Q: A phenylalanine followed by four glycines marks a strand in this site on a DUF469 domain-containing protein from Pseudomonadaceae.

The target sequence is: MKFLTPEQMEKPRKRRLRKKLRLGEFQEFGFSFELTYDRNALSHDDALDHLIDFVEAQGWVFGGGGSPEQAEISGYLCLARVGSLDEADRESARLWLEAQPWCKTFEVGPLSDCWHNFFE

The starting nanobody is: DVQLVESGGGLVQPGGSLRLSCAASGFTFSDYNMGWFRQAPGKEREFIGALFSRGGSTYYAVSEKGRFTISRDNSKNTLYLQMNSLRPEDTAVYYCAAAPPNNYSIRREDYDYWGQGTLVTVSS

Computed backbone of the complex, before any changes:
């Protein structure tokens, strides 16, 4: 993966290069999430199992981390295949988390480019 | 074939710093999910943090928050772990791990490829 500035992302390129760099019509979007869970209700592995079951049912995948000691899970959600998540997907994730009695707090991040725009 | 080789371990005094490296080959480095784990004597292998291929974010176990930084250099196919403010409880064998881009990357079981480890000893 190559880190490009917004200006570099807008430069004209042939279709083959746009596809290789995941630009233009080949951009892929996802979003981040954070949650804390009730360790009295379930274990860290149980919380991950519930989350993975939901994510897999949507055809999504995620990577991230967590802390059993702090009862935290966070990560980045994206489509398991080539493609993008959208605002409806963000809402579905938010509603699902809100409905989980074991989930104490959560946050769902804005849509972001999966491969570019990592300005710190 | 996929290969991960950790280096940079050694003896360091409490409060010191070390930078571990993981040289990777046999796959498209920028597309893979990469992680760091460690195993202290008599303990299970524990997650330190990961760099998921998408989203550009690094994720850490809470106990390492603020002290450890994961980064990568795609031109050198190398993953790094910068460890600061080291304590005796950080003594462990440190492992680099990799997973294909379509894998989850949140649990030890999600990672298909592992290095042999590099020993870090924090002692006065």
């Amino acid at each position: 993966m190559k880190f490009l500035t917004p200006e570099q992302m807008e430069k004209p390129r042939k279709r083959r290069l746009r596809k290789k760099l995941r630009l233009g019509e080949f951009q892929e979007f996802g979003f981040s999430f954070e949650l804390t869970y009730d360790r009295n209700a379930l274990s860290h592995d149980d919380a991950l199992d519930h989350l993975i079951d939901f994510v897999e049912a949507q055809g999504w995948v995620f990577g991230g981390g967590g802390s059993p000691e702090q009862a935290e899970i966070s990560g980045y959600l994206c489509l398991a295949r080539v493609g993008s998540l959208d605002e409806a997907d963000r809402e579905s994730a938010r509603l699902w988390l809100e409905a989980q009695p074991w989930c104490k707090t959560f946050e769902v991040g804005p849509l972001s480019d999966c491969w570019h725009n990592f300005f710190e | 074939d996929v290969q991960l080789v950790e280096s940079g371990g050694g003896l360091v005094q409490p409060g010191g710093s070390l930078r571990l490296s993981c040289a990777a080959s046999g796959f498209t480095f920028s597309d893979y999910n990469m992680g760091w784990f460690r195993q202290a004597p008599g303990k299970e292998r524990e997650f330190i943090g990961a760099l998921f291929s998408r989203g550009g974010s690094t994720y850490y176990a809470v106990s390492e928050k603020g002290r450890f930084t994961i980064s990568r250099d795609n031109s050198k196919n190398t993953l790094y772990l910068q460890m600061n403010s080291l304590r005796p409880e950080d003594t462990a064998v440190y492992y680099c791990a990799a997973a294909p881009p379509n894998n989850y990357s949140i649990r030890r079981e999600d990672y298909d490829y592992w290095g042999q480890g590099t020993l870090v000893t924090v002692s006065s």

How do they meet?

A: Numbering each chain sequentially, without an antibody scheme, that residue is target Phe62. The glycines after it leave backbone accessible, and the binder's CDR3 loop hydrogen-bonds to it while reaching a neighbouring helix. CDR2 covers the strands and a loop bearing target Trp115, and CDR1 meets target Arg22. Every structure here, and every gain, loss or lack of change, is a computational estimate rather than a measurement.

Q: Round one is p.Asp31Tyr, in the binder's CDR1. What happens?

A: Predicted binding is reduced. Asp31 forms a salt bridge with target Arg22, whereas tyrosine lies against Arg22 and Trp115. The ring apparently fails to repay the lost charge pair. The start remains the reference, meaning the best design so far.

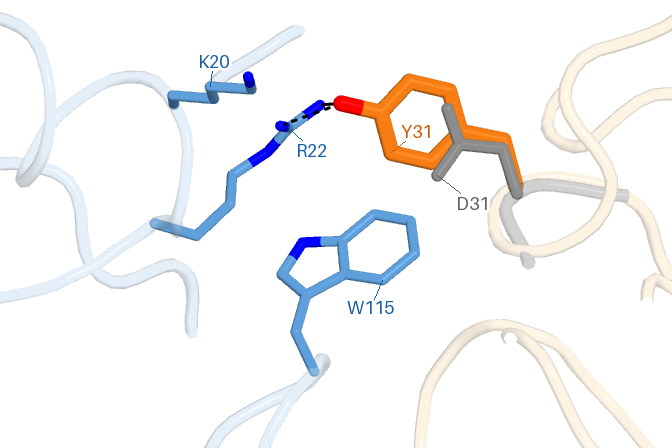
Mutation p.Asp31Tyr, with the old side chain gray, the new one orange, and target Lys20, Arg22 and Trp115 blue. Only one of the repeated predictions is pictured each time, with dashes for its possible hydrogen bonds; only those that persist from model to model count as bonds in the text.

Q: What about p.Arg107Lys, in CDR3?

A: It greatly reduces predicted binding. Arg107 touches target Leu48, hydrogen-bonds to the Asp45 backbone and pairs with Asp49. Lysine keeps the charge but yields no reliable complex, suggesting that arginine's broad, hydrogen-bonding tip matters.

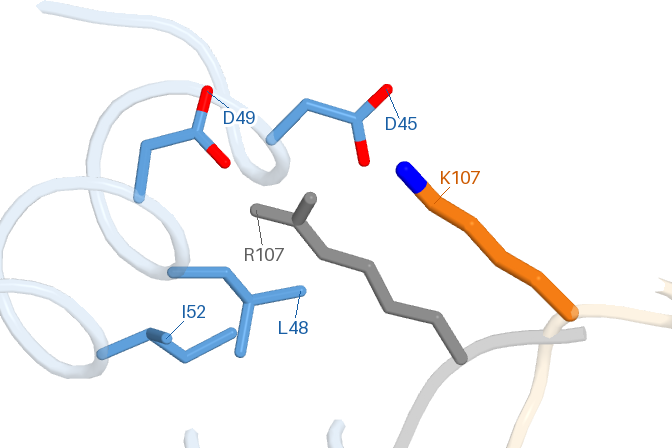
Mutation p.Arg107Lys beside target Asp45, Leu48 and Asp49.

Q: And p.Asn103Pro, in the same loop?

A: Predicted binding is sharply reduced. Asn103 only grazes target Val61 and Phe62, so its contacts don't explain why the variant cannot be placed with confidence. Proline may distort the loop by restricting its backbone.

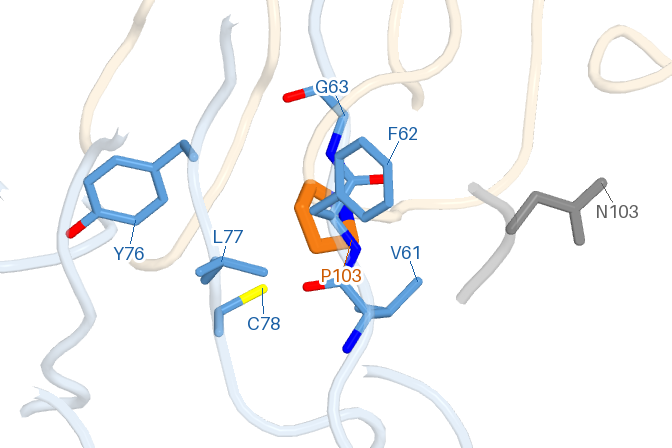
Mutation p.Asn103Pro, overlaid on the earlier pose, near target Val61 and Phe62.

Q: How does p.Ser105Ala fare?

A: Predicted binding is improved, and this becomes the reference. Both residues make backbone hydrogen bonds from CDR3 to target Phe62 and Gly64, so the hydroxyl seems dispensable. Elsewhere, binder Asp31 gains contact with target Trp115 as binder Ser53 loses it, Tyr104 hydrogen-bonds to the target's Glu56 backbone, and Arg107 reaches target Ile52. Alanine may let the interface settle more favorably.

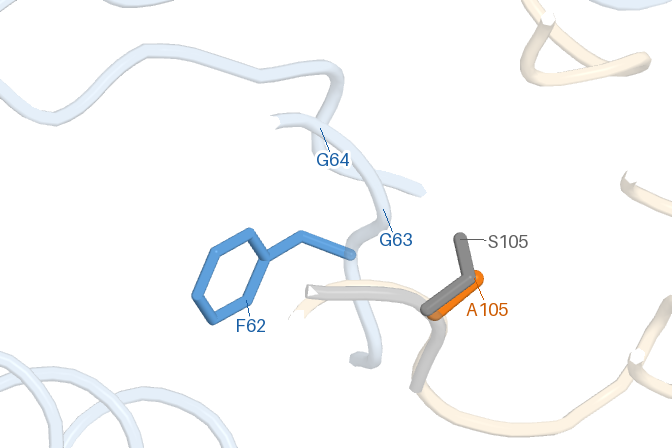
Mutation p.Ser105Ala alongside target Phe62, Gly63 and Gly64.

Q: From there, what does p.Ala105Tyr do?

A: It leaves predicted binding much reduced. Alanine's backbone pairing with the target strand gives way to an uncertain arrangement. Where two backbones run this close, there is probably no room for an aromatic ring.

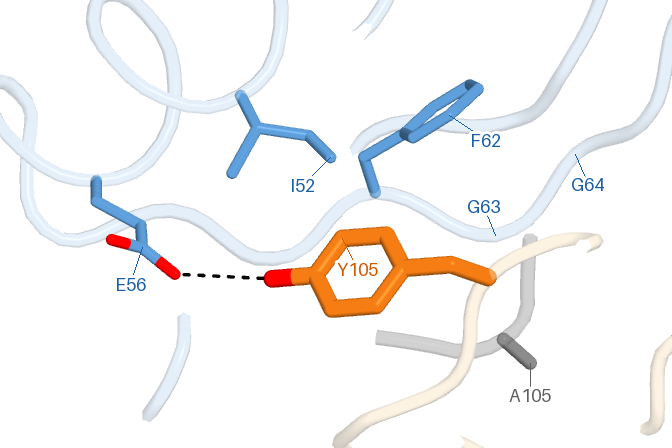
Mutation p.Ala105Tyr with target Ile52, Glu56 and Phe62 to Gly64.

Q: Next door, what comes of p.Ile106Met?

A: Predicted binding is reduced. Methionine meets the same target residues, Leu48, Phe62, Gly64 and Gly65, but other contacts go: binder Asp31 with target Trp115, framework Phe47 with target Gly65, and the bond from Tyr104 to target Glu56. The stiffer, branched isoleucine may seat the binder better.

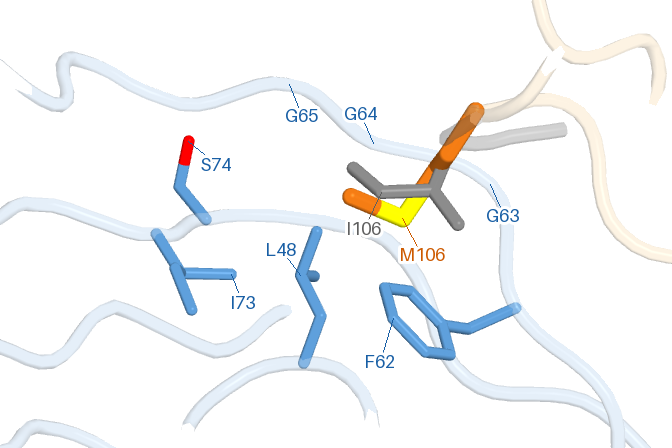
Mutation p.Ile106Met among target Leu48, Phe62, Gly64 and Gly65.

Q: What is the effect of p.Arg107Leu?

A: Predicted binding is heavily reduced. In the reference, Arg107 rests against Ile52 of the target helix. Leucine could in principle make such a nonpolar contact, yet no dependable fit emerges, so arginine's reach or polar end probably contributes.

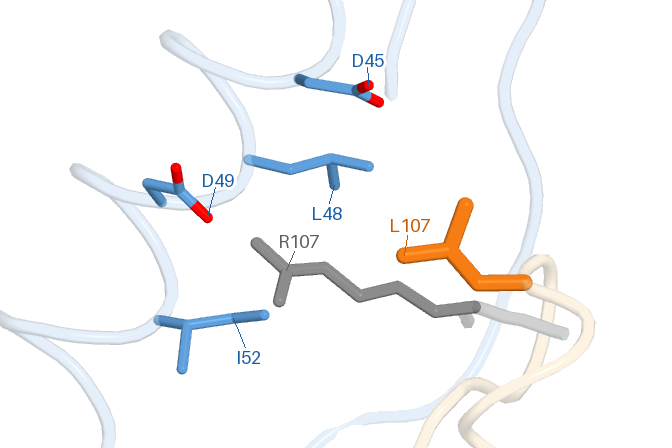
Mutation p.Arg107Leu, overlaid on the earlier pose, near target Leu48, Asp49 and Ile52.

Q: And p.Ala105Gly?

A: This mutation strongly reduces predicted binding. The backbone bonds to target Phe62 and Gly64 disappear, leaving a faint touch on Gly64. Binder Tyr104 loses target Val55 and Glu56, and Asp31 loses target Trp115, although Gly55 gains a hydrogen bond to target Asn117. Glycine's flexibility plausibly loosens the pairing.

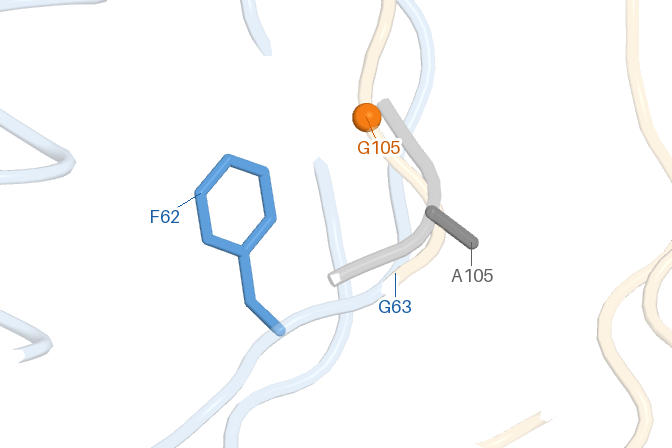
Mutation p.Ala105Gly next to target Phe62 and Gly63.

Q: In CDR2, how does p.Phe52Ile turn out?

A: Predicted binding is greatly improved, and the reference now carries this mutation along with Ala105. Binder Phe52 lies against target Phe62, Gly63, Tyr76 and Cys78; isoleucine touches just Gly63 and Gly64, while the backbone of binder Gly55 gains a hydrogen bond to target Asn117. The smaller side chain may let CDR2 sit more snugly on the flat strand, so touching more residues need not mean a better fit.

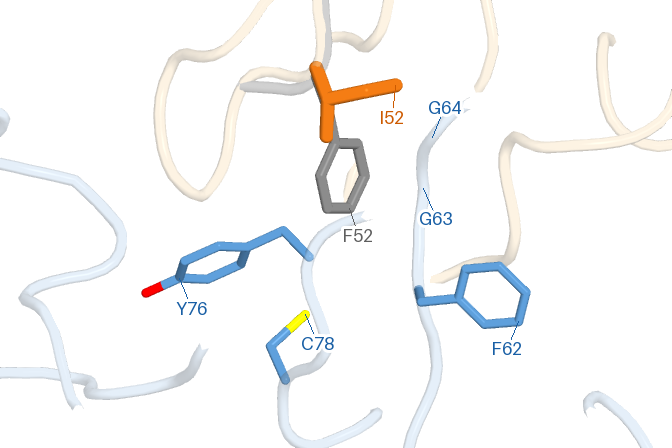
Mutation p.Phe52Ile facing target Phe62 to Gly64, Tyr76 and Cys78.

Q: On that background, what about p.Ala105Glu?

A: Predicted binding is severely reduced. Alanine pairs with target Phe62 and Gly64, but glutamate gives no trustworthy structure for the complex. It likely crowds the strand and brings a charge that bare glycines and a phenylalanine cannot balance.

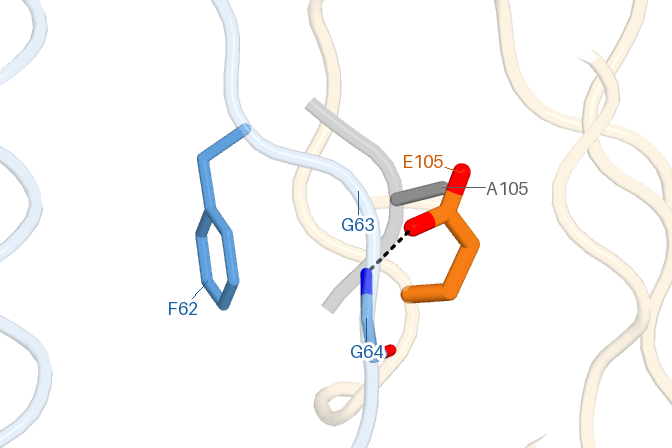
Mutation p.Ala105Glu beside target Phe62, Gly63 and Gly64.

Q: What does the round with p.Arg54Glu show?

A: Greatly reduced predicted binding. From CDR2, Arg54 lies against target Tyr76, Cys78, Cys114 and Trp115 and hydrogen-bonds to the Leu79 backbone. With glutamate, the binder's position is unresolved. A shorter, negative side chain presumably can neither span that surface nor donate the bond.

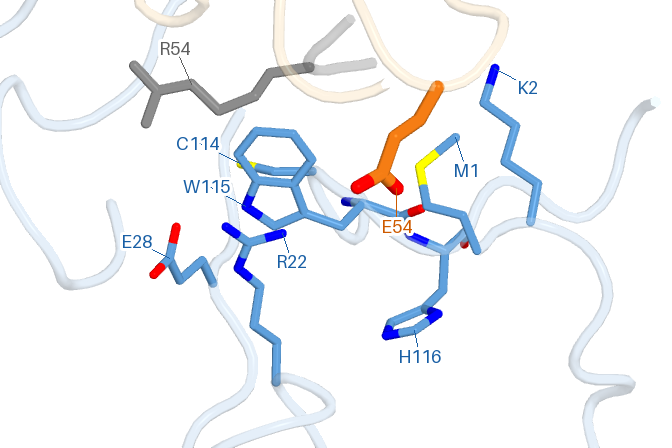
Mutation p.Arg54Glu, overlaid on the earlier pose, near target Arg22, Glu28, Cys114 and Trp115.

Q: Back in CDR1, how about p.Asp31Leu?

A: Predicted binding is steeply reduced. Asp31 pairs with target Arg22 and touches Trp115, whereas leucine produces no convincing placement. Together with the tyrosine result, this suggests that the negative charge is worth more here than nonpolar surface.

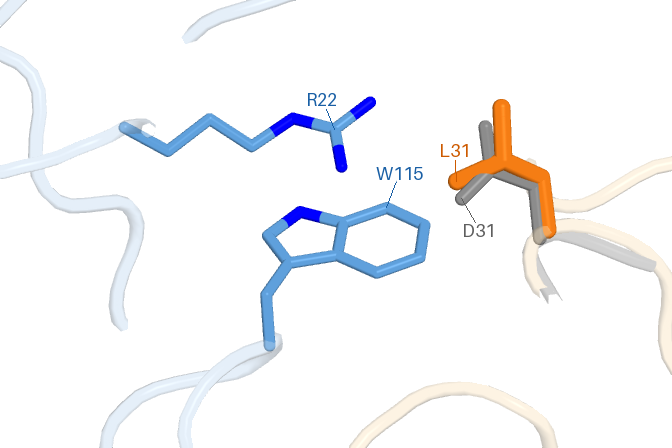
Mutation p.Asp31Leu, overlaid on the earlier pose, with target Arg22 and Trp115.

Q: What follows from p.Arg107Trp?

A: It reduces predicted binding by a wide margin. Arginine's contact with target Ile52 has no clear successor, since the variant's docking is uncertain. Tryptophan is also flat and can donate a hydrogen bond, but may be too bulky and rigid beside the helix.

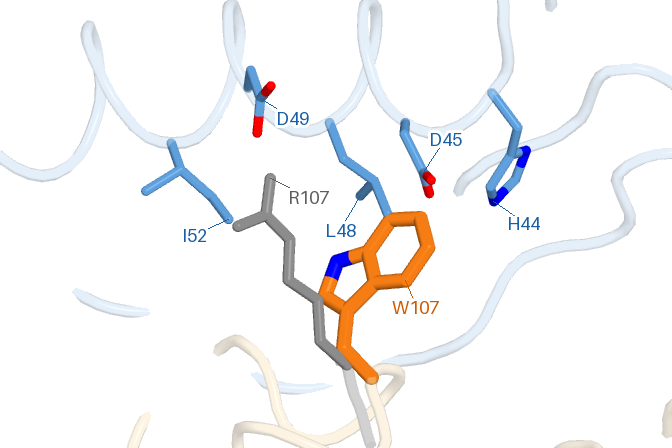
Mutation p.Arg107Trp, overlaid on the earlier pose, near target Asp45, Leu48, Asp49 and Ile52.

Q: And p.Gly55Leu, in CDR2?

A: Predicted binding is far reduced. The Gly55 backbone hydrogen-bonds to target Cys114 and Asn117, and leucine leaves no well-defined complex. The turn may need backbone angles that favor glycine, or simply lack space for a side chain.

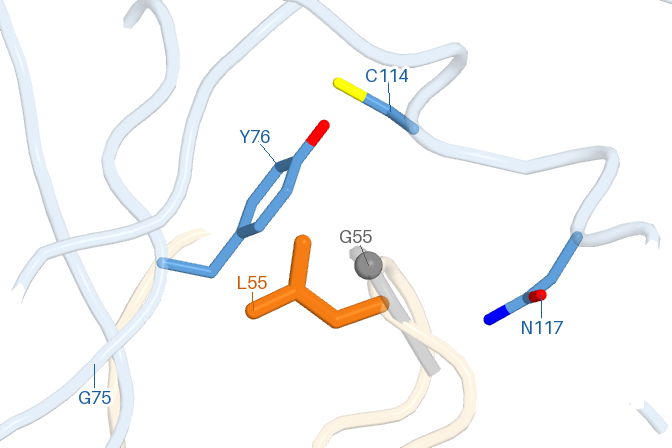
Mutation p.Gly55Leu, overlaid on the earlier pose, near target Tyr76, Cys114 and Asn117.

Q: How does p.Tyr59Asn compare?

A: Predicted binding is sharply reduced. Tyr59 in CDR2 covers target Gly64, Ser74 and Gly75, while the asparagine variant cannot be positioned reliably. These small residues probably form a shallow platform that suits a ring better than a short amide.

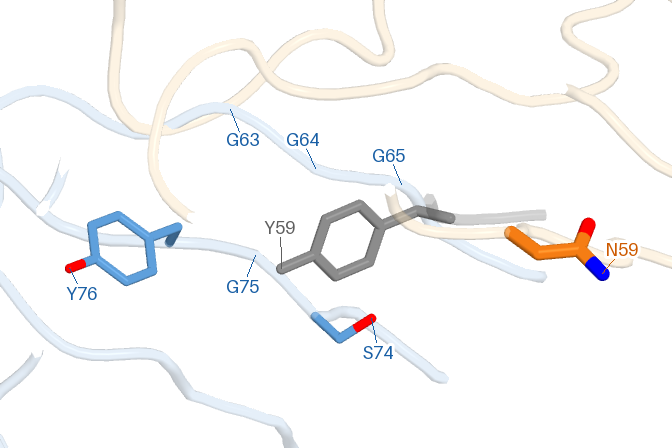
Mutation p.Tyr59Asn, overlaid on the earlier pose, by target Gly64, Ser74 and Gly75.

Q: Which design ranks highest overall?

A: The one carrying p.Phe52Ile + p.Ser105Ala, whose predicted binding is greatly improved over the start. Its interface is modelled with confidence, although binder Arg72 lies near target Lys2, another positive charge.

Its sequence is: DVQLVESGGGLVQPGGSLRLSCAASGFTFSDYNMGWFRQAPGKEREFIGALISRGGSTYYAVSEKGRFTISRDNSKNTLYLQMNSLRPEDTAVYYCAAAPPNNYAIRREDYDYWGQGTLVTVSS

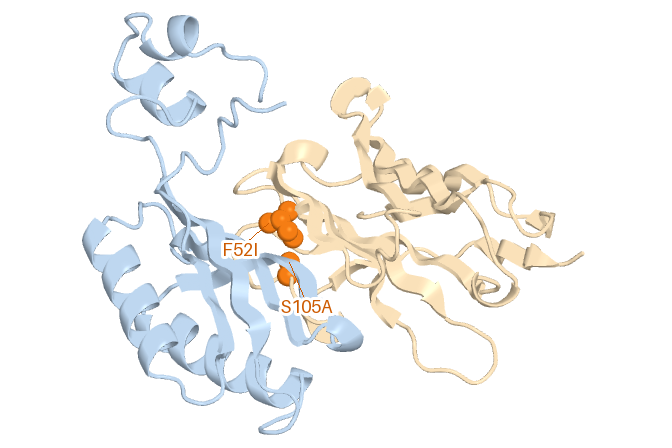
The whole final complex, with the target pale blue, the binder pale orange, and the changed side chains, binder Ile52 and Ala105, as orange spheres.

Q: So what does this target want from a binder?

A: The predictions favor a close fit to its glycine-rich strand. At binder position 105, alanine does best, pairing backbone with target Phe62 and Gly64; serine also pairs, but flexible glycine, bulky tyrosine and charged glutamate fare much worse. Compact, branched isoleucine is preferred to phenylalanine at binder position 52 and to methionine at 106, while Tyr59 supplies a ring over small target residues.

Around that core, they favor Asp31 opposite target Arg22, Arg54 against target Tyr76 and Trp115, Gly55 beside target Cys114, and Arg107 at the target helix. Binder Tyr104 also contacts that helix, though no variant tests it. The changes to avoid are proline at 103, a bulky side chain at 55, a short amide at 59, loss of the negative charge at 31, charge reversal at 54, and replacing Arg107, even with lysine.